Designing a minibinder against a Rieske domain

The binder covers a patch of strands and loops on a Rieske 2Fe-2S domain-containing protein from Rhodocyclales, where phenylalanine rings lie among polar and charged side chains.

The target sequence: MNTPLDLASLAVGDKPLIAYPFDPATRTVRDGSRLNRVLLIRLDPAGFDERTRARAAEGVLAYSAVCTHQGCDVTEYNPTENVLFCFCHFSKFQPAHGGEVVGGPAPRNLPLLPLRLEGGQLVVADTFTSRPGATL

The starting design, a helical minibinder of 89 residues: MSRRELERIFREIFEEYIDEVEDKEWMRRAFREFRKMVRNGANDDLAERMLEQQLRQLPDKDSVDARILRRWLRLLRRFMRERRRRRRQ

Predicted complex (target, then binder):
Amino acid sequence: MNTPLDLASLAVGDKPLIAYPFDPATRTVRDGSRLNRVLLIRLDPAGFDERTRARAAEGVLAYSAVCTHQGCDVTEYNPTENVLFCFCHFSKFQPAHGGEVVGGPAPRNLPLLPLRLEGGQLVVADTFTSRPGATL
Amino acid sequence: MSRRELERIFREIFEEYIDEVEDKEWMRRAFREFRKMVRNGANDDLAERMLEQQLRQLPDKDSVDARILRRWLRLLRRFMRERRRRRRQ
Repeated sequence: MNTPLDLASLAVGDKPLIAYPFDPATRTVRDGSRLNRVLLIRLDPAGFDERTRARAAEGVLAYSAVCTHQGCDVTEYNPTENVLFCFCHFSKFQPAHGGEVVGGPAPRNLPLLPLRLEGGQLVVADTFTSRPGATL
Repeated sequence: MSRRELERIFREIFEEYIDEVEDKEWMRRAFREFRKMVRNGANDDLAERMLEQQLRQLPDKDSVDARILRRWLRLLRRFMRERRRRRRQ
């Protein structure tokens, strides 16, 4: 599921999607490492801080799907707490605030992959805001 | 079964076995998170997926830790089936 996504296919409040990023310059999928996996989520951008909103595309955010604690999958969103949630050790990240850690043992924020729209499709706009993966 | 009764039974299962659990701190955190998810019903599906993932990741499937998680999962699934059935009627 590592092709450009139509923006219309992801509604606000939908369960997050897991994907590998598509590089528009080389027209290739960045699937050579598990560390490239991203979680896509669409939220109301009115709740985003300024830096997060600048990196979103019509409320769609891409975050690394690899927890910064020990590298478990981050694939789930808790809409009551408004957090991305890693079940291994209960790390919680705020997607509306740049992936800020707000609970559990993760030592740094979840990396954000900036997005933009190109012809109604979601494409990568820049590299991750920080290095994906566990903190060693 | 009511949601209040569901939460009570989850707690009873936890208290019955917690002294025999291999990783007590982890299990206490799991209980708190699971209870928060099921309290208001908005996160029953999320709670089910959490328990499924945690069971897959446990190294010892015969541990007391795994027994608690399986009992919680079976109970939650029964509760969710009963609620779906009532909505259709």

The target's rings are Phe85, Phe87 and Phe90, with Glu76, Thr80 and Lys92 nearby. The binder meets them with its second and third helices and the loop between. Every structure and binding outcome here comes from prediction rather than measurement. Each trial changes only the binder, starting from the best design so far, and is judged against that design.

1. What happens on changing alanine 30 to valine, leucine 46 to lysine and glutamine 54 to threonine? The modelled interface deteriorates sharply, and the binder can no longer be placed reliably. Its Leu46 originally rests against the target's Glu76, Asn78 and Phe87. Burying a charge beside that ring may be costly, though the other changes could share the blame.

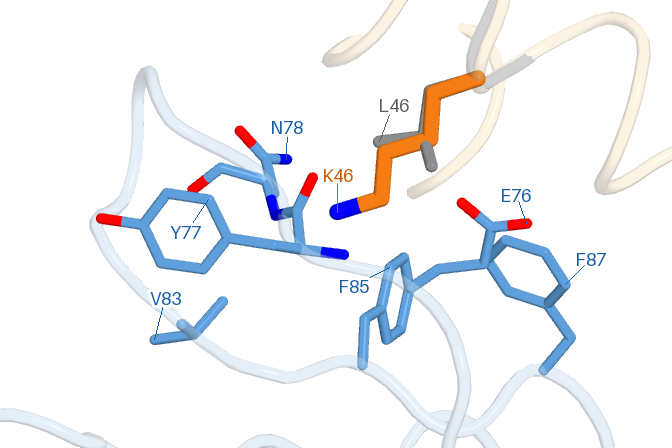
Leucine 46 to lysine, overlaid on the earlier pose, with the old side chain gray, the new one orange and target residues, including Glu76, Asn78 and Phe87, blue. Throughout, dashed lines are the polar contacts of just the one model drawn; the text follows the consensus of the predictions, so the two can differ.

2. What about tryptophan 26 to tyrosine, glutamine 53 to leucine and glutamine 57 to valine? The modelled interaction gets much weaker. The tyrosine keeps tryptophan's contact with target Phe90 but loses its hydrogen bond to the backbone of target Cys88. Both new aliphatic side chains touch target Phe87, while binder Leu46 leaves that ring, suggesting disturbed packing.

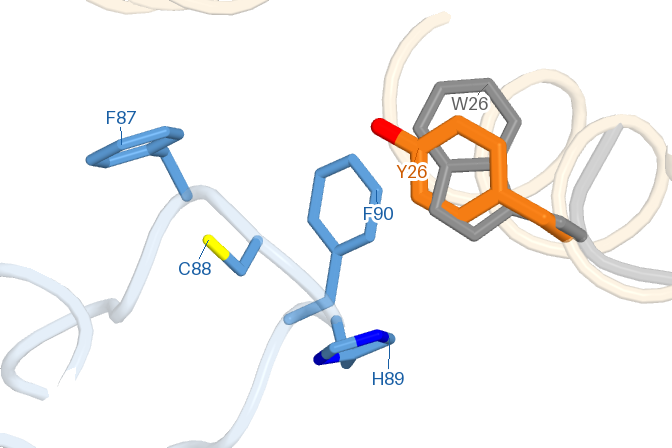
Tryptophan 26 to tyrosine, near target Cys88 and Phe90.

3. How does the binder fare with glutamate 33 to aspartate, glutamine 53 to valine and glutamine 57 to glutamate? Its modelled interface deteriorates badly, leaving no dependable pose. Binder Glu33 normally lies across the target's Phe85 and Phe90 and forms a salt bridge with its Lys92. Aspartate keeps the charge but may be too short to do both jobs.

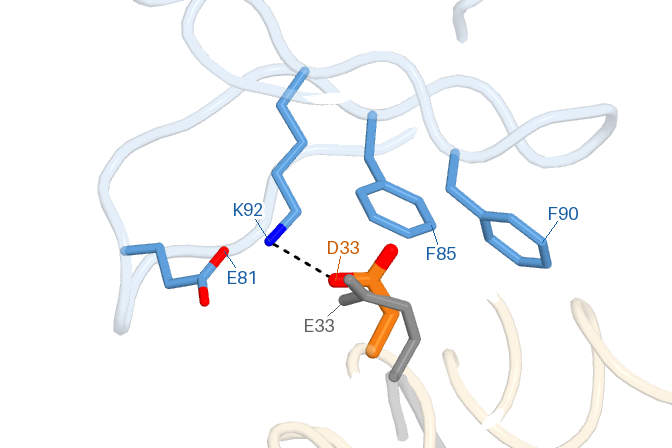
Glutamate 33 to aspartate, near target Phe85, Phe90 and Lys92.

4. What follows from alanine 30 to tyrosine, glutamate 33 to valine and leucine 46 to isoleucine? A far weaker modelled interaction, with the binder's position uncertain. Valine cannot pair with target Lys92, and tyrosine may be too bulky where alanine sits against target Phe90.

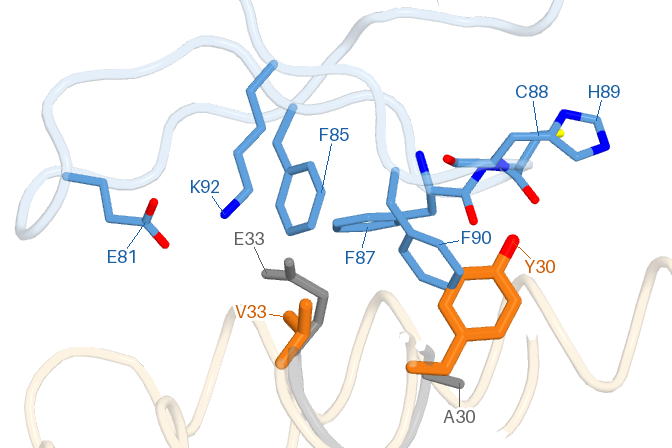
Glutamate 33 to valine and alanine 30 to tyrosine, overlaid on the earlier pose near target Phe90 and Lys92.

5. How do three aromatic changes fare: arginine 29 to tryptophan, arginine 49 to tyrosine and methionine 50 to phenylalanine? The modelled interface deteriorates severely, and no trustworthy arrangement emerges. The original side chains meet the target's Phe90, Glu76 and Phe87, respectively. Rigid rings may fit poorly where at least one of those flexible chains lies.

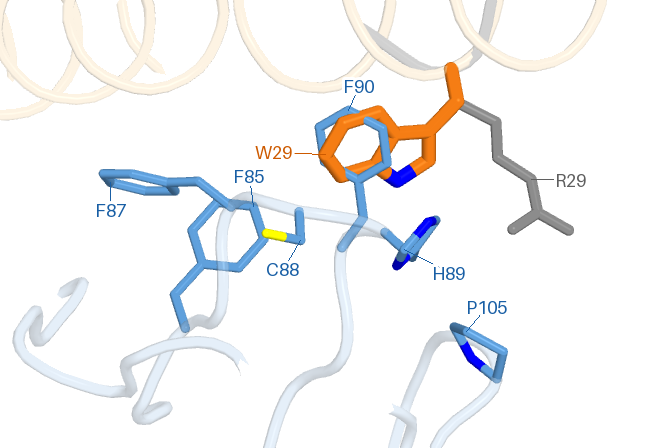
Arginine 29 to tryptophan, overlaid on the earlier pose near target His89 and Phe90.

6. And glutamate 33 to leucine, asparagine 43 to phenylalanine and leucine 46 to valine? Again the modelled interaction gets much weaker, with no reliable placement. The new side chains can supply neither glutamate's salt bridge to target Lys92 nor asparagine's hydrogen bond to target Thr80, which plausibly contributes.

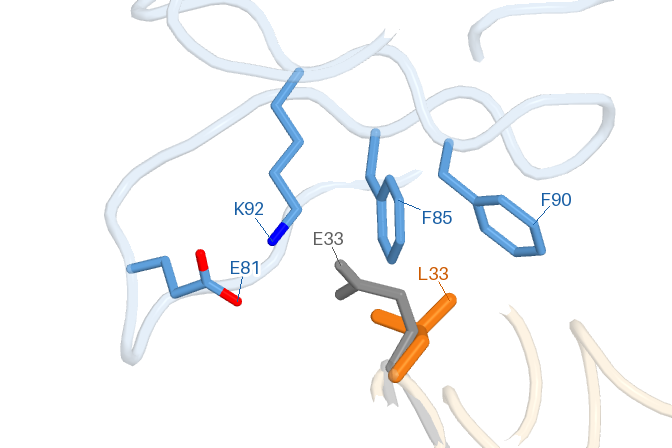
Glutamate 33 to leucine, overlaid on the earlier pose near target Phe85 and Lys92.

7. What comes of asparagine 43 to histidine, glutamine 54 to leucine and aspartate 65 to glutamate? The modelled interface holds steady, so the starting design stays. In the binder's loop, histidine preserves the hydrogen bond to target Thr80. Leucine gives up a hydrogen bond to the backbone of target Phe87 but packs against that residue and Phe90, perhaps an even trade. Binder position 65 makes no lasting target contact.

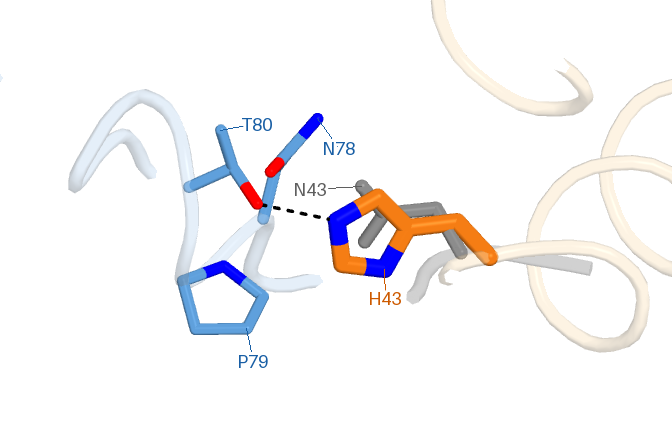
Asparagine 43 to histidine, near target Pro79 and Thr80.

8. Where do arginine 29 to glutamate, arginine 49 to phenylalanine and glutamine 54 to arginine lead? To much the same modelled interaction, and the changes are dropped. Binder Glu29 still touches target Phe90, while binder Arg54 finds no steady partner. The phenylalanine replaces a salt bridge to target Glu76 with packing on both Glu76 and Phe87, and removes a positive charge near target Lys15. Gains and losses may cancel.

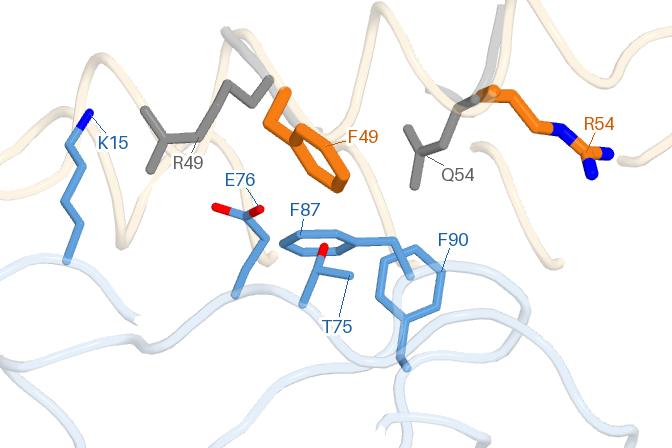
Arginine 49 to phenylalanine and glutamine 54 to arginine, near target Lys15, Glu76 and Phe87.

9. What of alanine 30 to arginine, alanine 42 to methionine and leucine 46 to phenylalanine? The modelled interface deteriorates greatly, and the pose becomes doubtful. All three side chains grow, so crowding is a reasonable guess, especially where the originals already meet the target's Phe90 and Phe87.

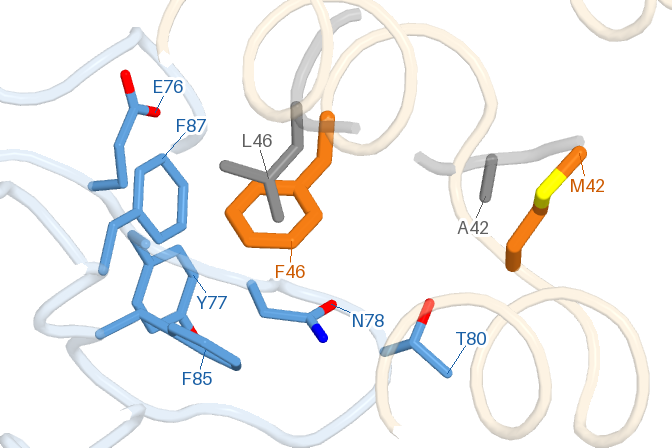
Leucine 46 to phenylalanine and alanine 42 to methionine, near target Thr80 and Phe87.

10. What happens with arginine 29 to methionine, asparagine 43 to threonine and glutamine 53 to phenylalanine? The modelled interaction gets stronger, and all three changes enter the best design so far. Methionine stays against target Phe90, threonine packs against target Thr80 without the old hydrogen bond, and phenylalanine covers the target's Cys88 as well as Phe87. Binder Met50 also reaches target Phe85 and Phe90. Fuller nonpolar cover of the rings may explain the gain, but no single change can claim it.

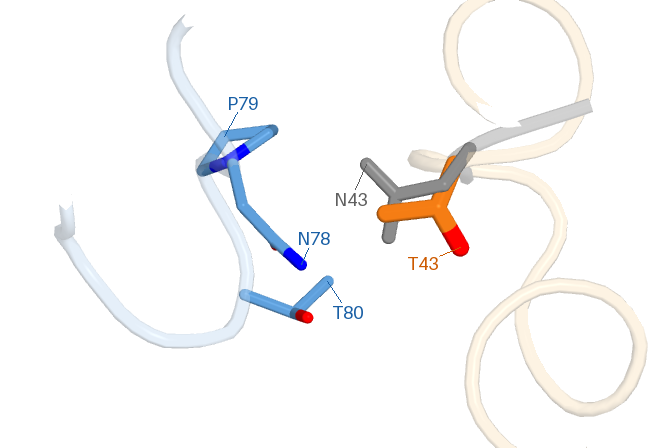
Asparagine 43 to threonine, near target Asn78, Pro79 and Thr80.

11. How does this design respond to asparagine 40 to histidine, leucine 46 to methionine and arginine 87 to alanine? The modelled interface is essentially unchanged, and nothing is kept. Histidine touches target Thr80 as asparagine does, and binder position 87 has no stable target contact. Methionine retains leucine's partners and adds target Phe85, suggesting that a flexible nonpolar chain can stand in here.

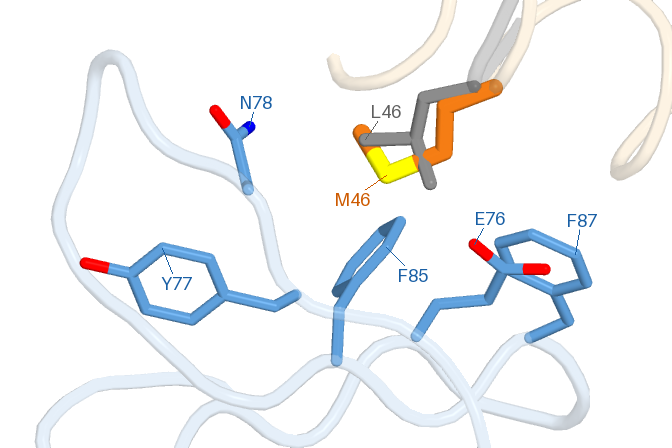
Leucine 46 to methionine, near target Asn78, Phe85 and Phe87.

12. What about methionine 29 to tyrosine, glutamate 33 to methionine and leucine 46 to arginine? The modelled interaction becomes far weaker, with no credible pose to inspect. Losing the charge that pairs with target Lys92 and putting one beside target Phe87 are both plausible causes.

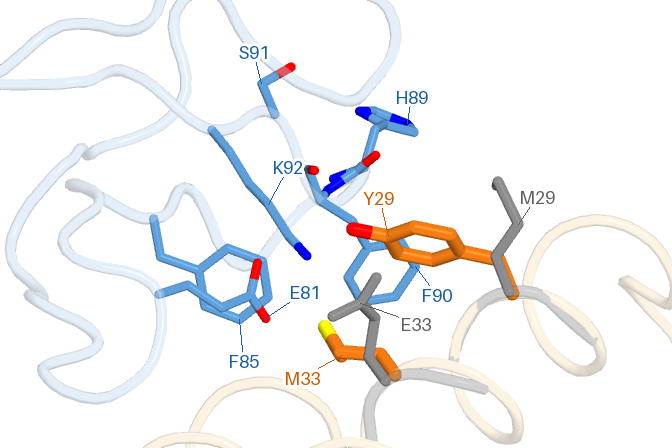
Methionine 29 to tyrosine and glutamate 33 to methionine, overlaid on the earlier pose near target Phe90 and Lys92.

13. What do threonine 43 to valine, leucine 46 to valine and arginine 49 to proline bring? A steep deterioration of the modelled interface, with the binder's placement unresolved. Proline cannot form arginine's salt bridge to target Glu76 and may distort the binder's third helix, while binder Val46 may fall short of target Phe87.

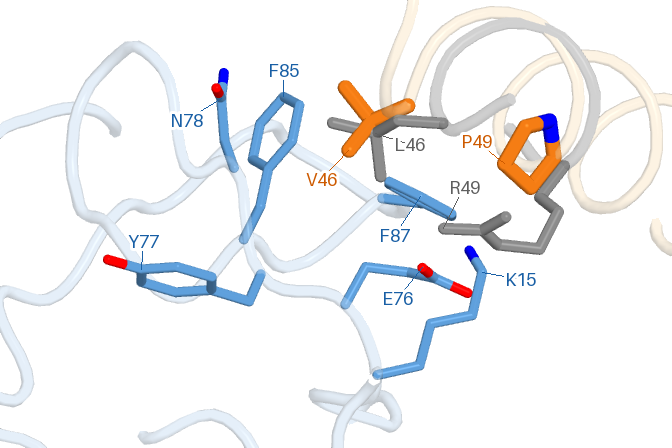
Leucine 46 to valine and arginine 49 to proline, near target Glu76 and Phe87.

14. And tryptophan 26 to phenylalanine, leucine 46 to isoleucine and phenylalanine 53 to proline? The modelled interaction gets much weaker, and no convincing complex appears. Proline removes the ring covering the target's Phe87 and Cys88 and probably strains the helix. Isoleucine, which branches nearer the backbone than leucine, may also fit poorly.

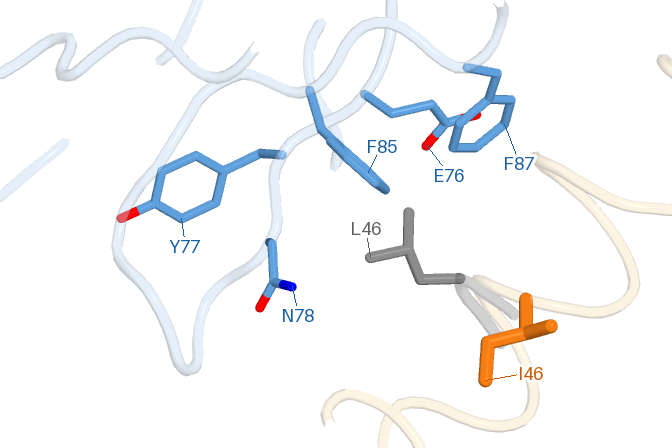
Leucine 46 to isoleucine, overlaid on the earlier pose near target Glu76, Asn78 and Phe87.

15. What follows from isoleucine 9 to leucine, phenylalanine 14 to tyrosine and tryptophan 26 to histidine? The modelled interface improves, and all three changes are carried forward. Histidine stays against target Phe90 without tryptophan's hydrogen bond to target Cys88, so that bond seems dispensable. The binder's Arg49 and Gln54 gain packing on target Phe87 and Phe90, respectively. The smaller ring may let the binder settle better, though the two first-helix changes, which make no steady target contact, could act indirectly.

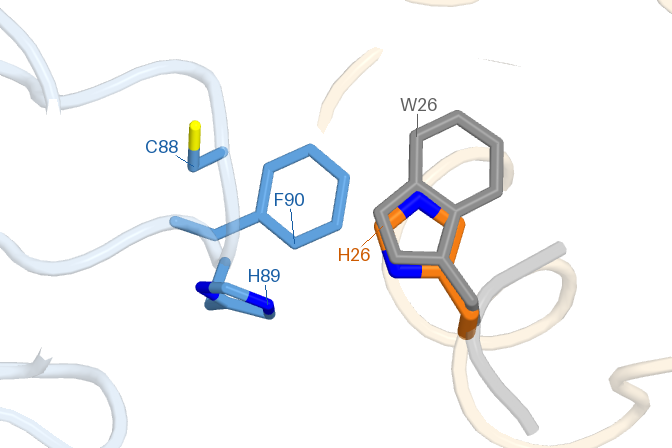
Tryptophan 26 to histidine, near target Cys88, His89 and Phe90.

16. How do asparagine 40 to histidine, threonine 43 to valine and leucine 46 to methionine fare? The modelled interaction stays about level, and they are set aside. Histidine rests more fully on target Thr80, and valine keeps threonine's contact with target Pro79. Methionine holds the target's Asn78 and Phe87 but loses Glu76, again appearing a tolerable substitute.

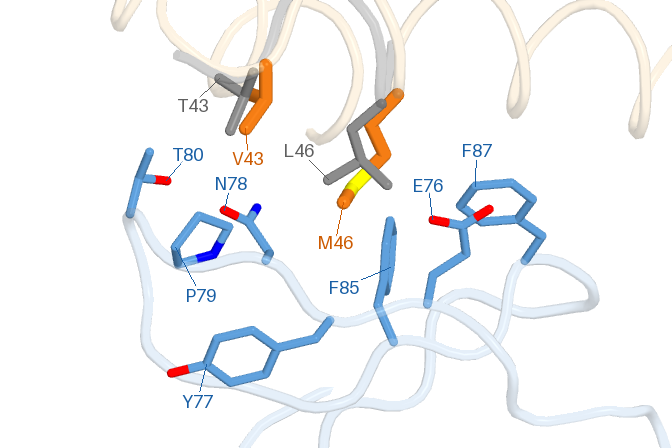
Leucine 46 to methionine and threonine 43 to valine, near target Asn78, Pro79 and Phe87.

17. What comes of lysine 36 to arginine, arginine 49 to leucine and methionine 50 to alanine? The modelled interface deteriorates. Binder Arg36 leaves a positive charge near target Lys92, and leucine forfeits the salt bridge to target Glu76. Alanine touches only target Phe87, where methionine also spans Phe85 and Phe90. Since trial 8 loses the same bridge without net harm, reduced cover of the rings is the likelier cause.

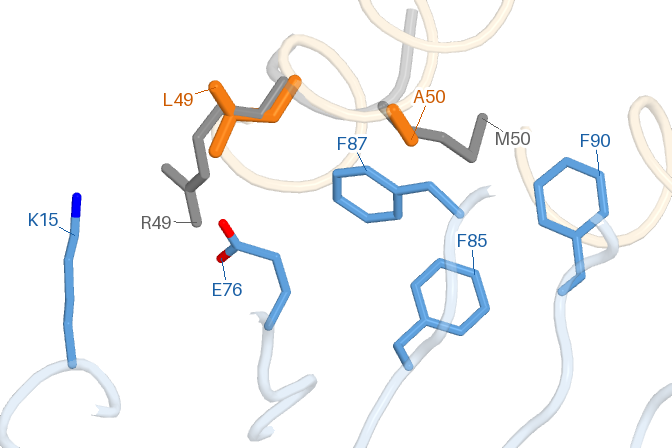
Arginine 49 to leucine and methionine 50 to alanine, near target Glu76, Phe85, Phe87 and Phe90.

18. Where do arginine 11 to glutamate, valine 21 to threonine and glutamine 54 to leucine lead? The modelled interaction is about as strong as before, and none is adopted. The first two make no lasting target contact. Leucine keeps touching target Phe90 but cannot hydrogen-bond to the backbone of target Phe87. A new bond from binder His26 to the backbone of target Cys88 may compensate.

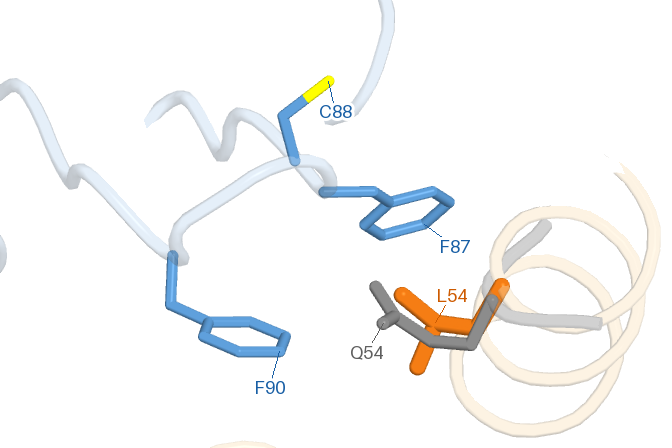
Glutamine 54 to leucine, near target Phe87, Cys88 and Phe90.

The best design overall combines the changes of trials 10 and 15, giving the binder Leu9, Tyr14, His26, Met29, Thr43 and Phe53. Its interface is confidently predicted and, as modelled, greatly improved over the start.

Its sequence: MSRRELERLFREIYEEYIDEVEDKEHMRMAFREFRKMVRNGATDDLAERMLEFQLRQLPDKDSVDARILRRWLRLLRRFMRERRRRRRQ

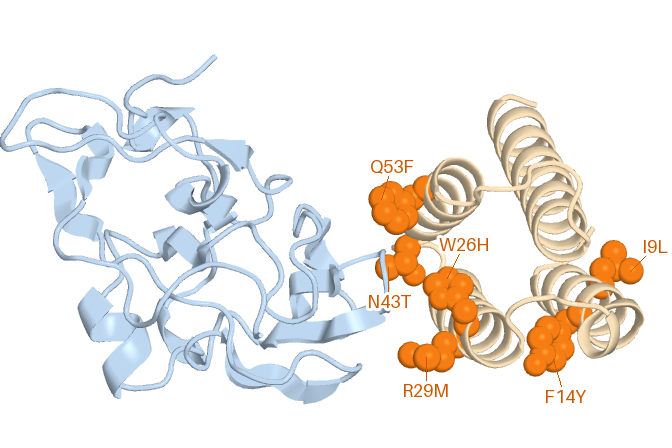
The final complex, with the target pale blue, the binder pale orange and side chains that differ from the start as orange spheres.

What, then, does this target want? The predictions favor close cover of its Phe85, Phe87 and Phe90. On the binder's second helix, that means a compact ring at 26, a flexible chain at 29, a small alanine at 30 and methionine at 37, with glutamate at 33 reaching target Lys92. On the third, it means leucine or methionine at 46, a long nonpolar methionine at 50 and an aromatic ring at 53. Binder positions 43, 49 and 54 accept more variety.

Because the changes come in groups, each preference is an inference. Still, the predictions disfavor designs that replace the binder's Glu33, enlarge its Ala30, swap its Met50 for alanine or phenylalanine, put charged, aromatic or beta-branched residues at 46, or bring proline into the third helix.